# Fitting a nanobody to a gene transfer agent protein

The surface covered by this nanobody is mostly helical, with hydrophobic side chains, a few charges, and neighboring strand and loop residues. It belongs to the target, a gene transfer agent family protein from Hyphomicrobiales.

Target sequence: MSGSAKTPPLEWADGTYEFALRWGELSELQDACDAGPFVILARLASNQWRVEDIASTIRLGLIGGGTEPSKALKLVKTYVEGRPPAENVSLARGILETSIMGAPQDQPGEAPAPEAESD

Starting nanobody: QLQLVESGGGLVQAGGSMRLSCAASGSLDGYLVGWHRQAPGKQRELVAAIGNTLTYYDDSVKGRFTISRDNTKNTVYLQMNSLKVEDTAVYYCARHGYVFRGGEDYWGQGTQVTVSS

Co-folded model of the target and the binder:
């Protein structure tokens, strides 16, 4: 099996979080963004995103990664919606990449590199 | 440094067909690969994208364009049928990186597609 649907723990906002979009979160994301998850990823990767593509991906990613829904909403309000949208495009893109395609681990012995995200 | 080279562009009559190729100097396996286009005076826009099996098409090209990949040749194709004058653009291939491993996007130099009426 290649890749994982769940991100490693990532430093983000005020702490360390895991993100995942399981089937339920993907279904909710699709409704929130009025687009399939692969379309949302394509928009993020091409800089044709809508702000909801960023905010809902991170919120639902937090929930799928184990964060309580009320806390996920509070975090997104503070650290996504309260900040320039571009700051979180890479995080949203990575969450969707991981969930839809799995983390690429094609090379033997290669470990995922940690990635610092802005607070 | 991954390099992407587009080919197959040129002049074609409206209603015609054309196949673009994007040859990579390294592996495309596991990556999102996209065909983008930029018409004169317009922003670059995503036309089609392919993961390992999943595909995306912009509404303006659905049913007319087909994206495919051959990982053994490190090549992605865009078959363009029923071409319209509005499809005239420079077409770019991109391999979109995996951001959690510090991946970068890599772009080709582009190939011109001109559809004449």
């Amino acid at each position: 099996m290649s890749g994982s649907a769940k991100t490693p723990p990532l430093e983000w906002a005020d702490g360390t979080y895991e993100f995942a979009l399981r089937w339920g979160e993907l279904s909710e994301l699709q409704d929130a963004c009025d687009a399939g998850p692969f379309v949302i990823l394509a928009r993020l990767a091409s800089n044709q995103w809508r702000v909801e593509d960023i905010a809902s991906t991170i919120r639902l990613g937090l929930i799928g990664g184990g964060t309580e829904p009320s806390k996920a909403l509070k975090l997104v309000k503070t650290y996504v919606e309260g900040r320039p949208p571009a700051e979180n495009v890479s995080l949203a893109r990575g969450i969707l990449e991981t969930s839809i395609m799995g983390a690429p681990q094609d090379q033997p012995g290669e470990a995922p590199a940690p990635e610092a995200e802005s607070d | 440094q991954l390099q992407l080279v587009e080919s197959g562009g040129g002049l074609v009559q409206a209603g015609g067909s054309m196949r673009l190729s994007c040859a990579a100097s390294g592996s495309l396996d596991g990556y999102l690969v996209g065909w983008h286009r930029q018409a004169p005076g317009k922003q670059r826009e995503l036309v089609a994208a392919i993961g390992n099996t999943l595909t995306y098409y912009d509404d303006s090209v659905k049913g007319r364009f087909t994206i495919s990949r051959d990982n053994t040749k490190n090549t992605v194709y865009l078959q363009m049928n029923s071409l319209k004058v509005e499809d005239t653009a420079v077409y770019y291939c991109a391999r979109h990186g995996y951001v959690f491993r510090g991946g970068e996007d890599y772009w080709g130099q582009g190939t011109q597609v001109t559809v004449s009426s």

All structures here are computed models, and all binding outcomes are predictions rather than measurements. Numbering is sequential along each chain, without an antibody scheme.

Initially, the binder's L32 (CDR1), L46 (framework) and Y56 (CDR2) cover target F38, V39 and A42, while CDR3 lies along the helix bearing target R93 and E97. Each trial mutates the best binder so far, called the parent.

## Trial 1

Problem: Suppose F100N were present. How would predicted binding change?

Solution: It would weaken. In CDR3, F100 rests against target T7, L10, L91, G94 and I95. Asparagine yields no reliable pose, probably because a small polar amide suits this largely nonpolar pocket poorly.

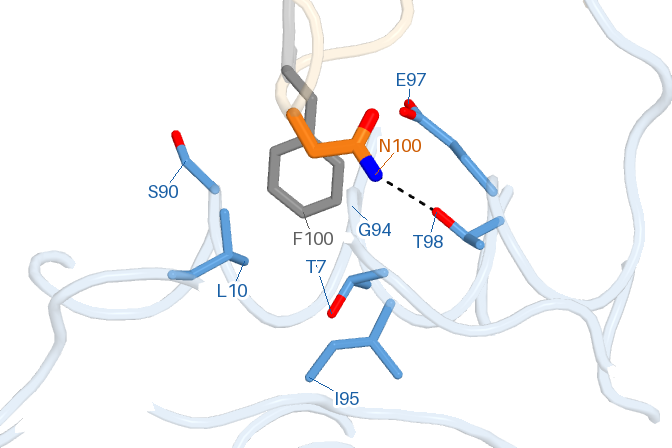
F100N near target L10, G94 and I95, with the old side chain gray, the new one orange and target residues blue. Each close-up shows one of several predicted models, with close polar atoms joined by dashes; the description keeps to bonds found in a majority of the models.

## Trial 2

Problem: Does F100T disrupt or promote association with the target?

Solution: It disrupts predicted association, leaving the binder's placement uncertain. Threonine offers a methyl group, but likely cannot span the pocket from target L10 to I95 as the ring does.

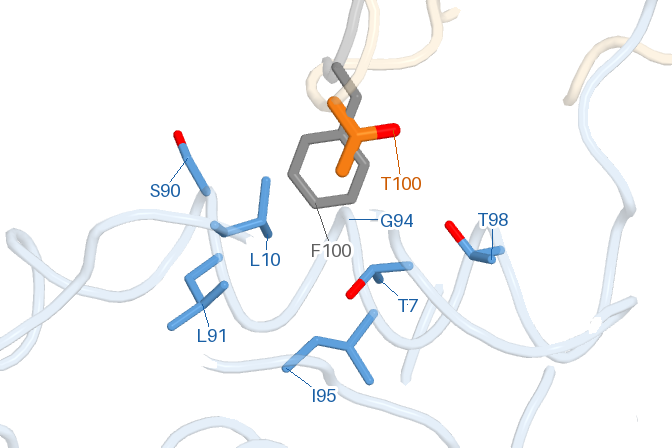
F100T beside target L10, L91 and I95.

## Trial 3

Problem: How does Y56L compare with the parent in affinity?

Solution: It is predicted to fall short. The CDR2 tyrosine lies against target F38, V39 and A42, whereas leucine gives no dependable pose. Hydrophobicity alone seems insufficient here.

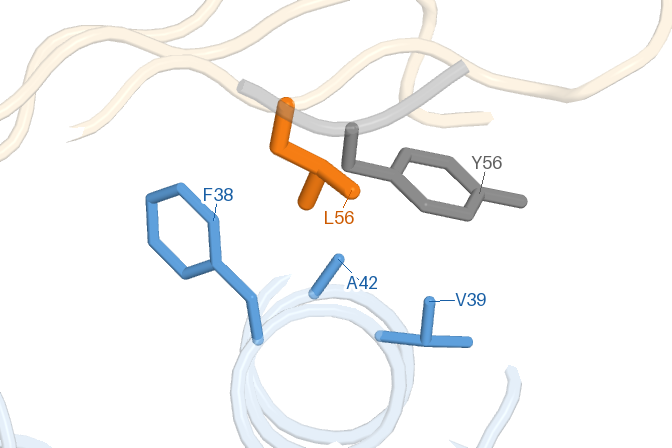
Y56L beside target F38, V39 and A42.

## Trial 4

Problem: What is the binding verdict on R101S?

Solution: Favorable: predicted binding is stronger, and this variant becomes the parent. The CDR3 arginine hydrogen-bonds to the backbone of target P104; serine has no persistent contact, and the binder shifts. Shedding a long, charged side chain may let the loop settle better, though the contacts alone do not explain the gain.

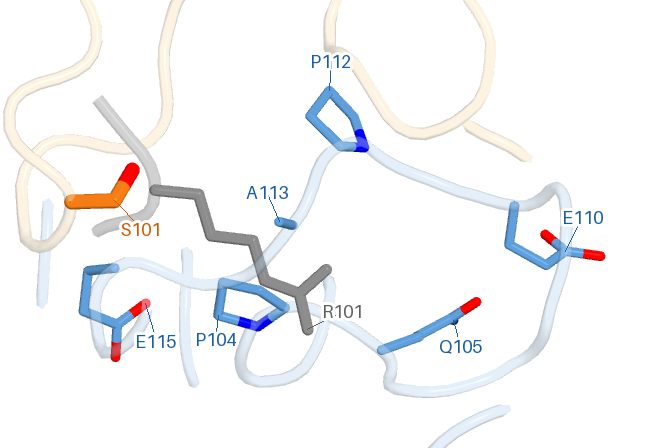
R101S near target P104, Q105 and E110.

## Trial 5

Problem: Where does V99Y land relative to the parent?

Solution: Below it in predicted binding. V99 in CDR3 touches target S90 and R93, and its backbone hydrogen-bonds to target E97. Tyrosine leaves the pose unresolved, perhaps because its bulk keeps the loop away from the helix.

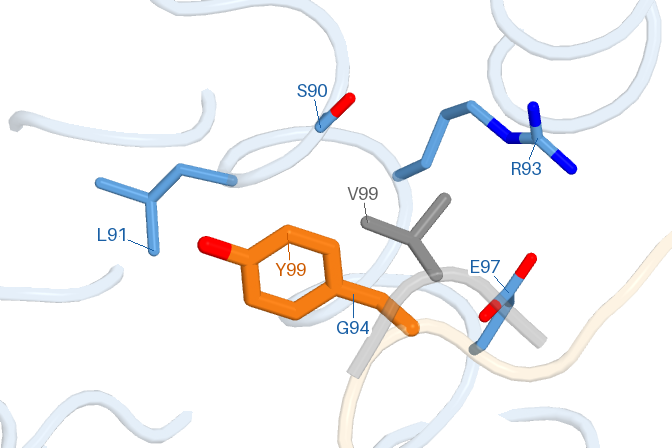
V99Y beside target S90, R93 and E97.

## Trial 6

Problem: Would leaving out Y31F mean missing a better binder?

Solution: No, modeled binding is about the same, so the parent stays. Removing the hydroxyl from this CDR1 ring loses a contact with target P112, which apparently contributes little.

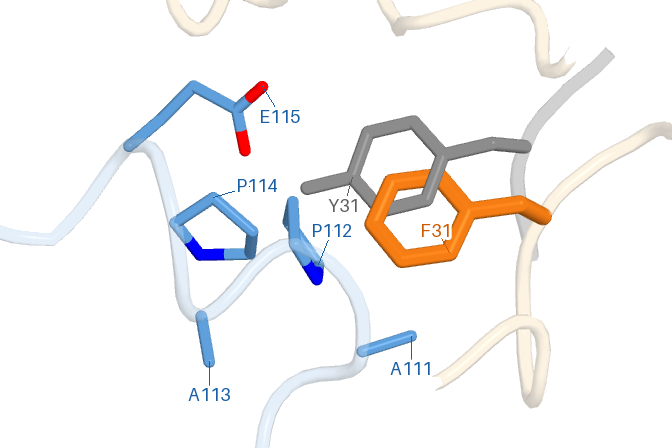
Y31F near target A111, P112 and A113.

## Trial 7

Problem: Suppose F100Y were present. Would the binder be better or poorer?

Solution: Far poorer, by prediction. Tyrosine adds only a hydroxyl to the ring that meets target L10, L91 and I95, yet no convincing complex forms. The pocket may lack both room and a hydrogen-bond partner for it.

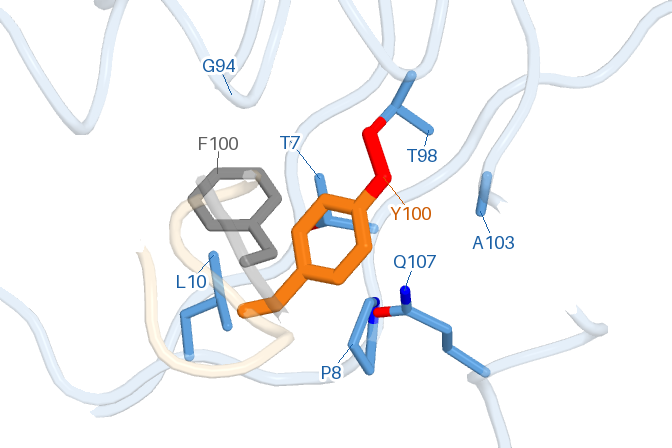
F100Y near target T7, L10 and G94.

## Trial 8

Problem: Does Y98G+S101G disrupt or promote association?

Solution: It severely disrupts modeled association. Y98 in CDR3 contacts target E97, T98, A103 and P104 and hydrogen-bonds to that threonine, while binder S101 has no lasting partner. The glycines give no reliable pose, plausibly through lost packing and a looser loop, but this trial cannot separate their effects.

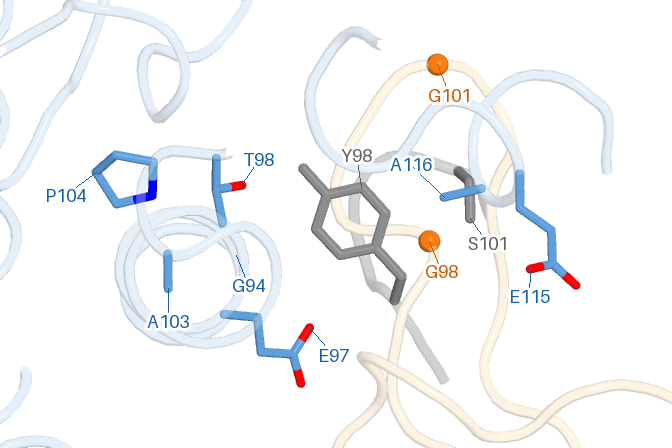
Y98G+S101G near target E97, T98 and P104.

## Trial 9

Problem: How does Y98G alone compare with the parent?

Solution: It falls far short in predicted affinity, again without a trustworthy pose. This mutation therefore suffices for a large loss. Glycine leaves no side chain to reach target T98 and P104, and its flexibility probably makes CDR3 costlier to order.

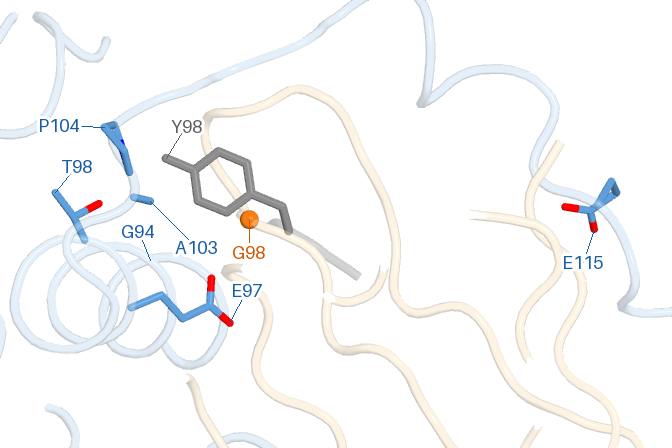
Y98G beside target E97, T98, A103 and P104.

## Trial 10

Problem: What is the verdict on Y56V?

Solution: Indifferent: no real change in predicted binding, and the parent stays. The parent's tyrosine leans on target F38 and V39, while valine only grazes these and target A42. The ring thus seems dispensable. Valine's compact shape may fit better than leucine's, although the two are tested in different parents.

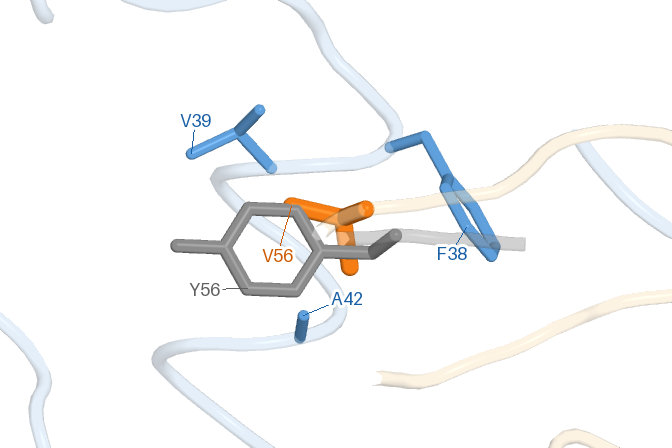
Y56V facing target F38, V39 and A42.

## Trial 11

Problem: Where does T55I+S101G land relative to the parent?

Solution: Far below it in expected affinity. T55 in CDR2 just brushes target F38, and binder S101 has no stable contact, yet the variant cannot be placed reliably. The contacts do not explain this, and neither mutation is tested alone.

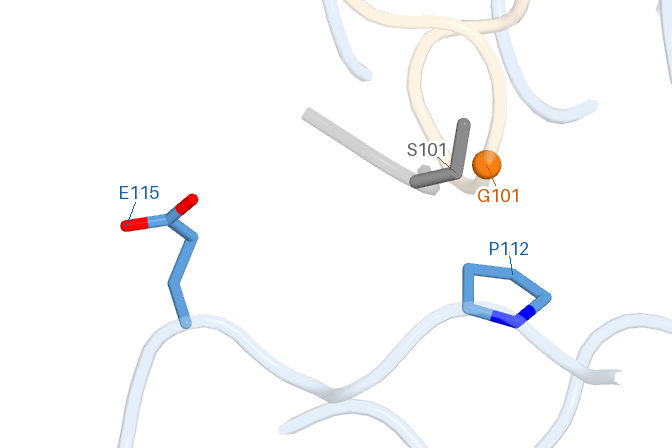
S101G, one mutation of the pair, near target P112 and E115.

## Trial 12

Problem: Would skipping F100S mean missing a better binder?

Solution: No, predicted binding declines sharply, and no credible pose emerges. Small, polar serine presumably leaves empty the space that phenylalanine fills between target L10, L91 and I95.

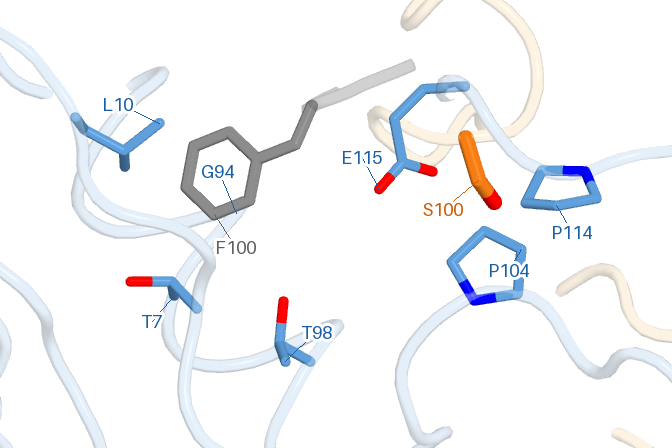
F100S laid onto the parent's pose, near target T7, L10 and G94.

## Trial 13

Problem: Suppose Y31R+L32K were present. How would the binder fare?

Solution: Much worse, by prediction. In CDR1, Y31 touches target P112 and L32 meets target F38; with two positive charges there, the pose becomes uncertain. Burying lysine on a hydrophobic patch could be costly, but neither mutation is isolated.

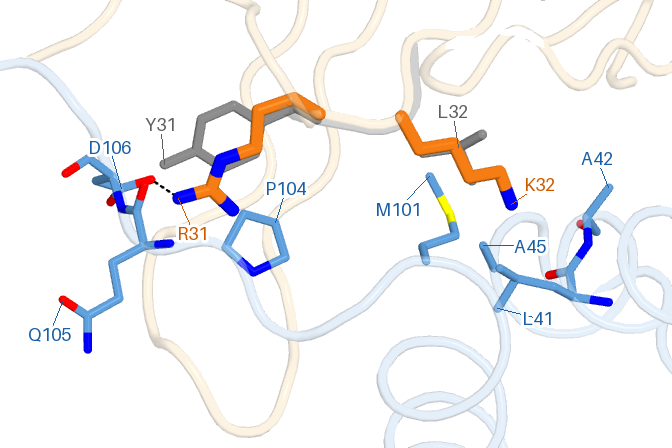
Y31R+L32K near target L41, A42, M101 and P104.

## Trial 14

Problem: Does F100E+D105N disrupt or promote association?

Solution: It greatly disrupts predicted association, with no dependable pose. Glutamate brings charge to the position serving the nonpolar pocket, while asparagine removes the charge behind CDR3's salt bridge to target R93. Either could hurt, and their shares are unknown.

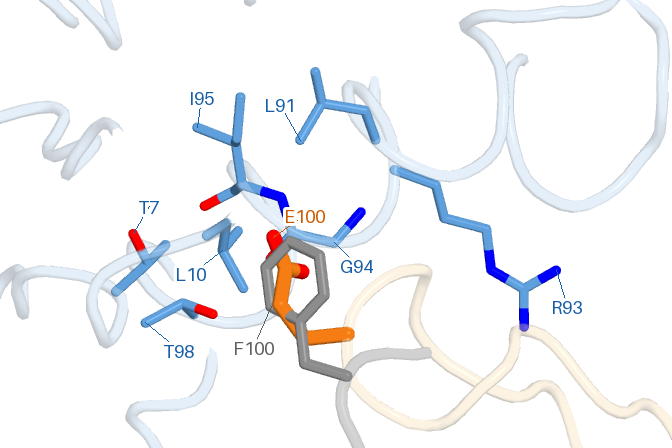
F100E in the double mutant, laid onto the parent's pose near target L10, L91 and I95.

## Trial 15

Problem: How does Y98R compare with the parent in affinity?

Solution: It is predicted to outperform the parent and is carried forward. Tyrosine's hydrogen bond to target T98 gives way to a salt bridge with target E97, hydrogen bonds to the backbone of target E97 and G102, and packing against target E97 and M101. Arginine's long stem and charged tip appear well matched to this acidic helix end.

Elsewhere, binder L46 gains contact with target S46 and binder Y56 with target A42, while binder F100 loses target I95.

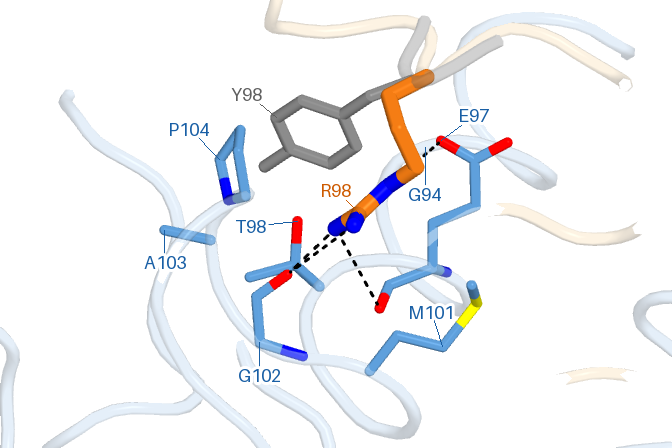
Y98R beside target E97, M101 and G102.

## Trial 16

Problem: What is the binding verdict on N52P?

Solution: Indifferent: predicted binding hardly changes, so the parent stays. Neither residue at this CDR2 position holds on to the target, but the pose moves. Framework Q43 and R44 pick up target Q48, while binder L46 loses target S46 and binder Y56 loses target V39 and A42. These changes may cancel.

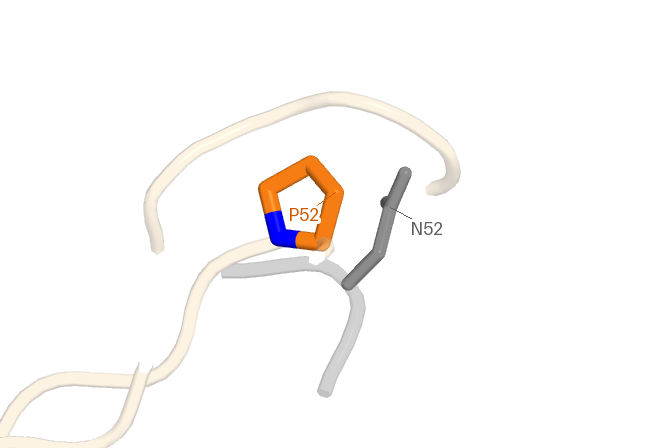
N52P with the parent laid onto the new pose and no target residue close enough to draw.

## Trial 17

Problem: Where does Y56T+H96F land relative to the parent?

Solution: Far above it in predicted binding, and both mutations are kept. Of tyrosine's contacts with target F38, V39 and A42, threonine retains only the first. In CDR3, H96 merely skims target A45 and R93, whereas phenylalanine sits against that alanine.

The binder shifts, bringing its L32 onto target L41, its F100 back onto target I95, and its framework H36 into a hydrogen bond with target S46. Less bulk at one position and more at the other may seat it better, but this trial alone cannot divide the credit.

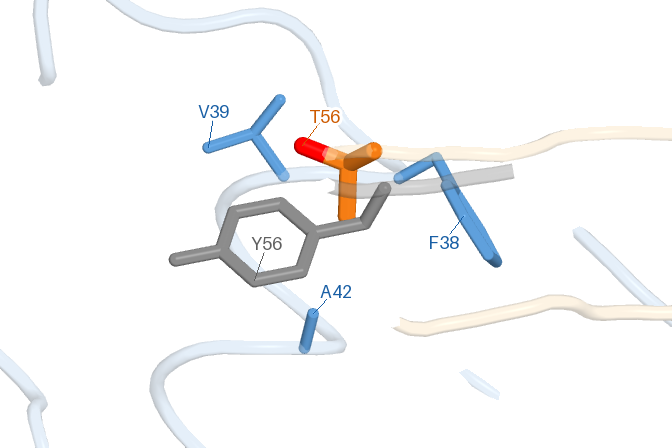
Y56T, one mutation of the pair, beside target F38, V39 and A42.

## Trial 18

Problem: Would passing over F96H mean missing a better binder?

Solution: No, predicted binding declines. Histidine still meets target A45, but binder L32 loses target L41 and binder H36 loses its bond to target S46. This reversal shows that F96 contributes when T56 is present, perhaps because its larger, nonpolar ring supports the surrounding fit.

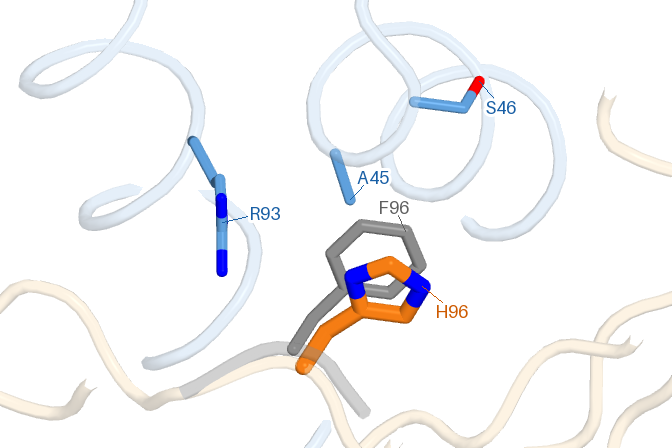
F96H near target A45, S46 and R93.

## Trial 19

Problem: Suppose F100W were present. Would binding be better or poorer?

Solution: Far poorer, by prediction. Tryptophan keeps the contacts with target T7, L10, L91, G94 and I95. Target S46 gains contact with binder F96 but loses its hydrogen bond to binder H36. The larger ring may strain the fit, though these small changes hardly explain so large a loss.

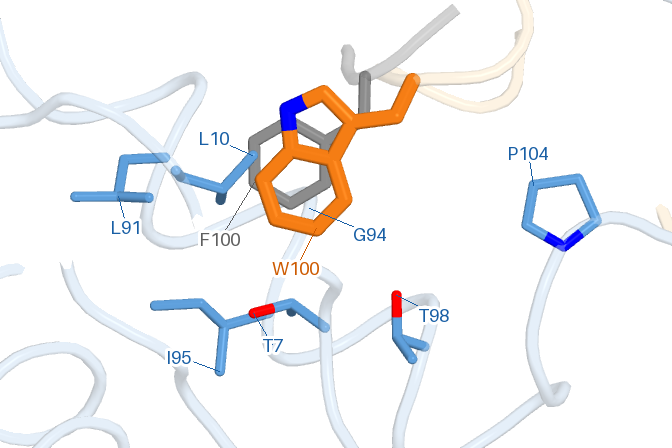
F100W among target T7, L10, L91, G94 and I95.

## What this target wants from a binder

The best design comes from trial 17. It carries Y56T+H96F+Y98R+R101S and is predicted to bind far better than the starting nanobody.

Final sequence: QLQLVESGGGLVQAGGSMRLSCAASGSLDGYLVGWHRQAPGKQRELVAAIGNTLTTYDDSVKGRFTISRDNTKNTVYLQMNSLKVEDTAVYYCARFGRVFSGGEDYWGQGTQVTVSS

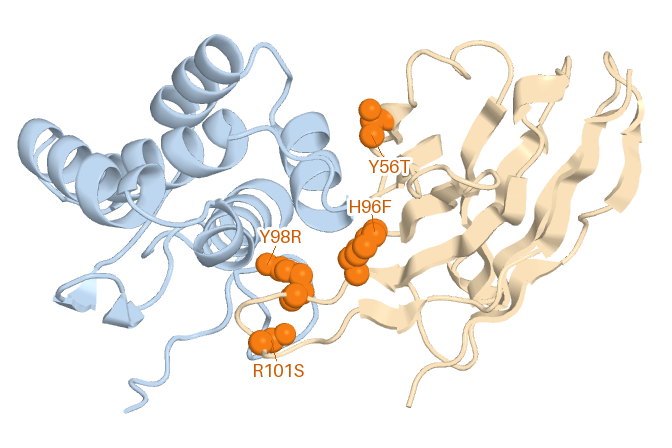
The final complex, with the target pale blue, the binder pale orange and side chains that differ from the start as orange spheres.

The predictions favor an interface led by CDR3, with phenylalanine at binder position 100 in the pocket around target L10, L91 and I95. They prefer arginine at 98 facing target E97, valine over tyrosine at 99, and phenylalanine over histidine at 96 against target A45. Position 101 does better with serine than arginine, and 56 accepts a compact side chain, either valine or, alongside F96, threonine.

The favored design also keeps binder L32 on target F38 and L41, and binder D105 paired with target R93, although neither is tested alone. The predictions argue against glycine at binder position 98, leucine at 56, paired positive charges at 31 and 32, and every replacement tried at 100, whether smaller, more polar or larger.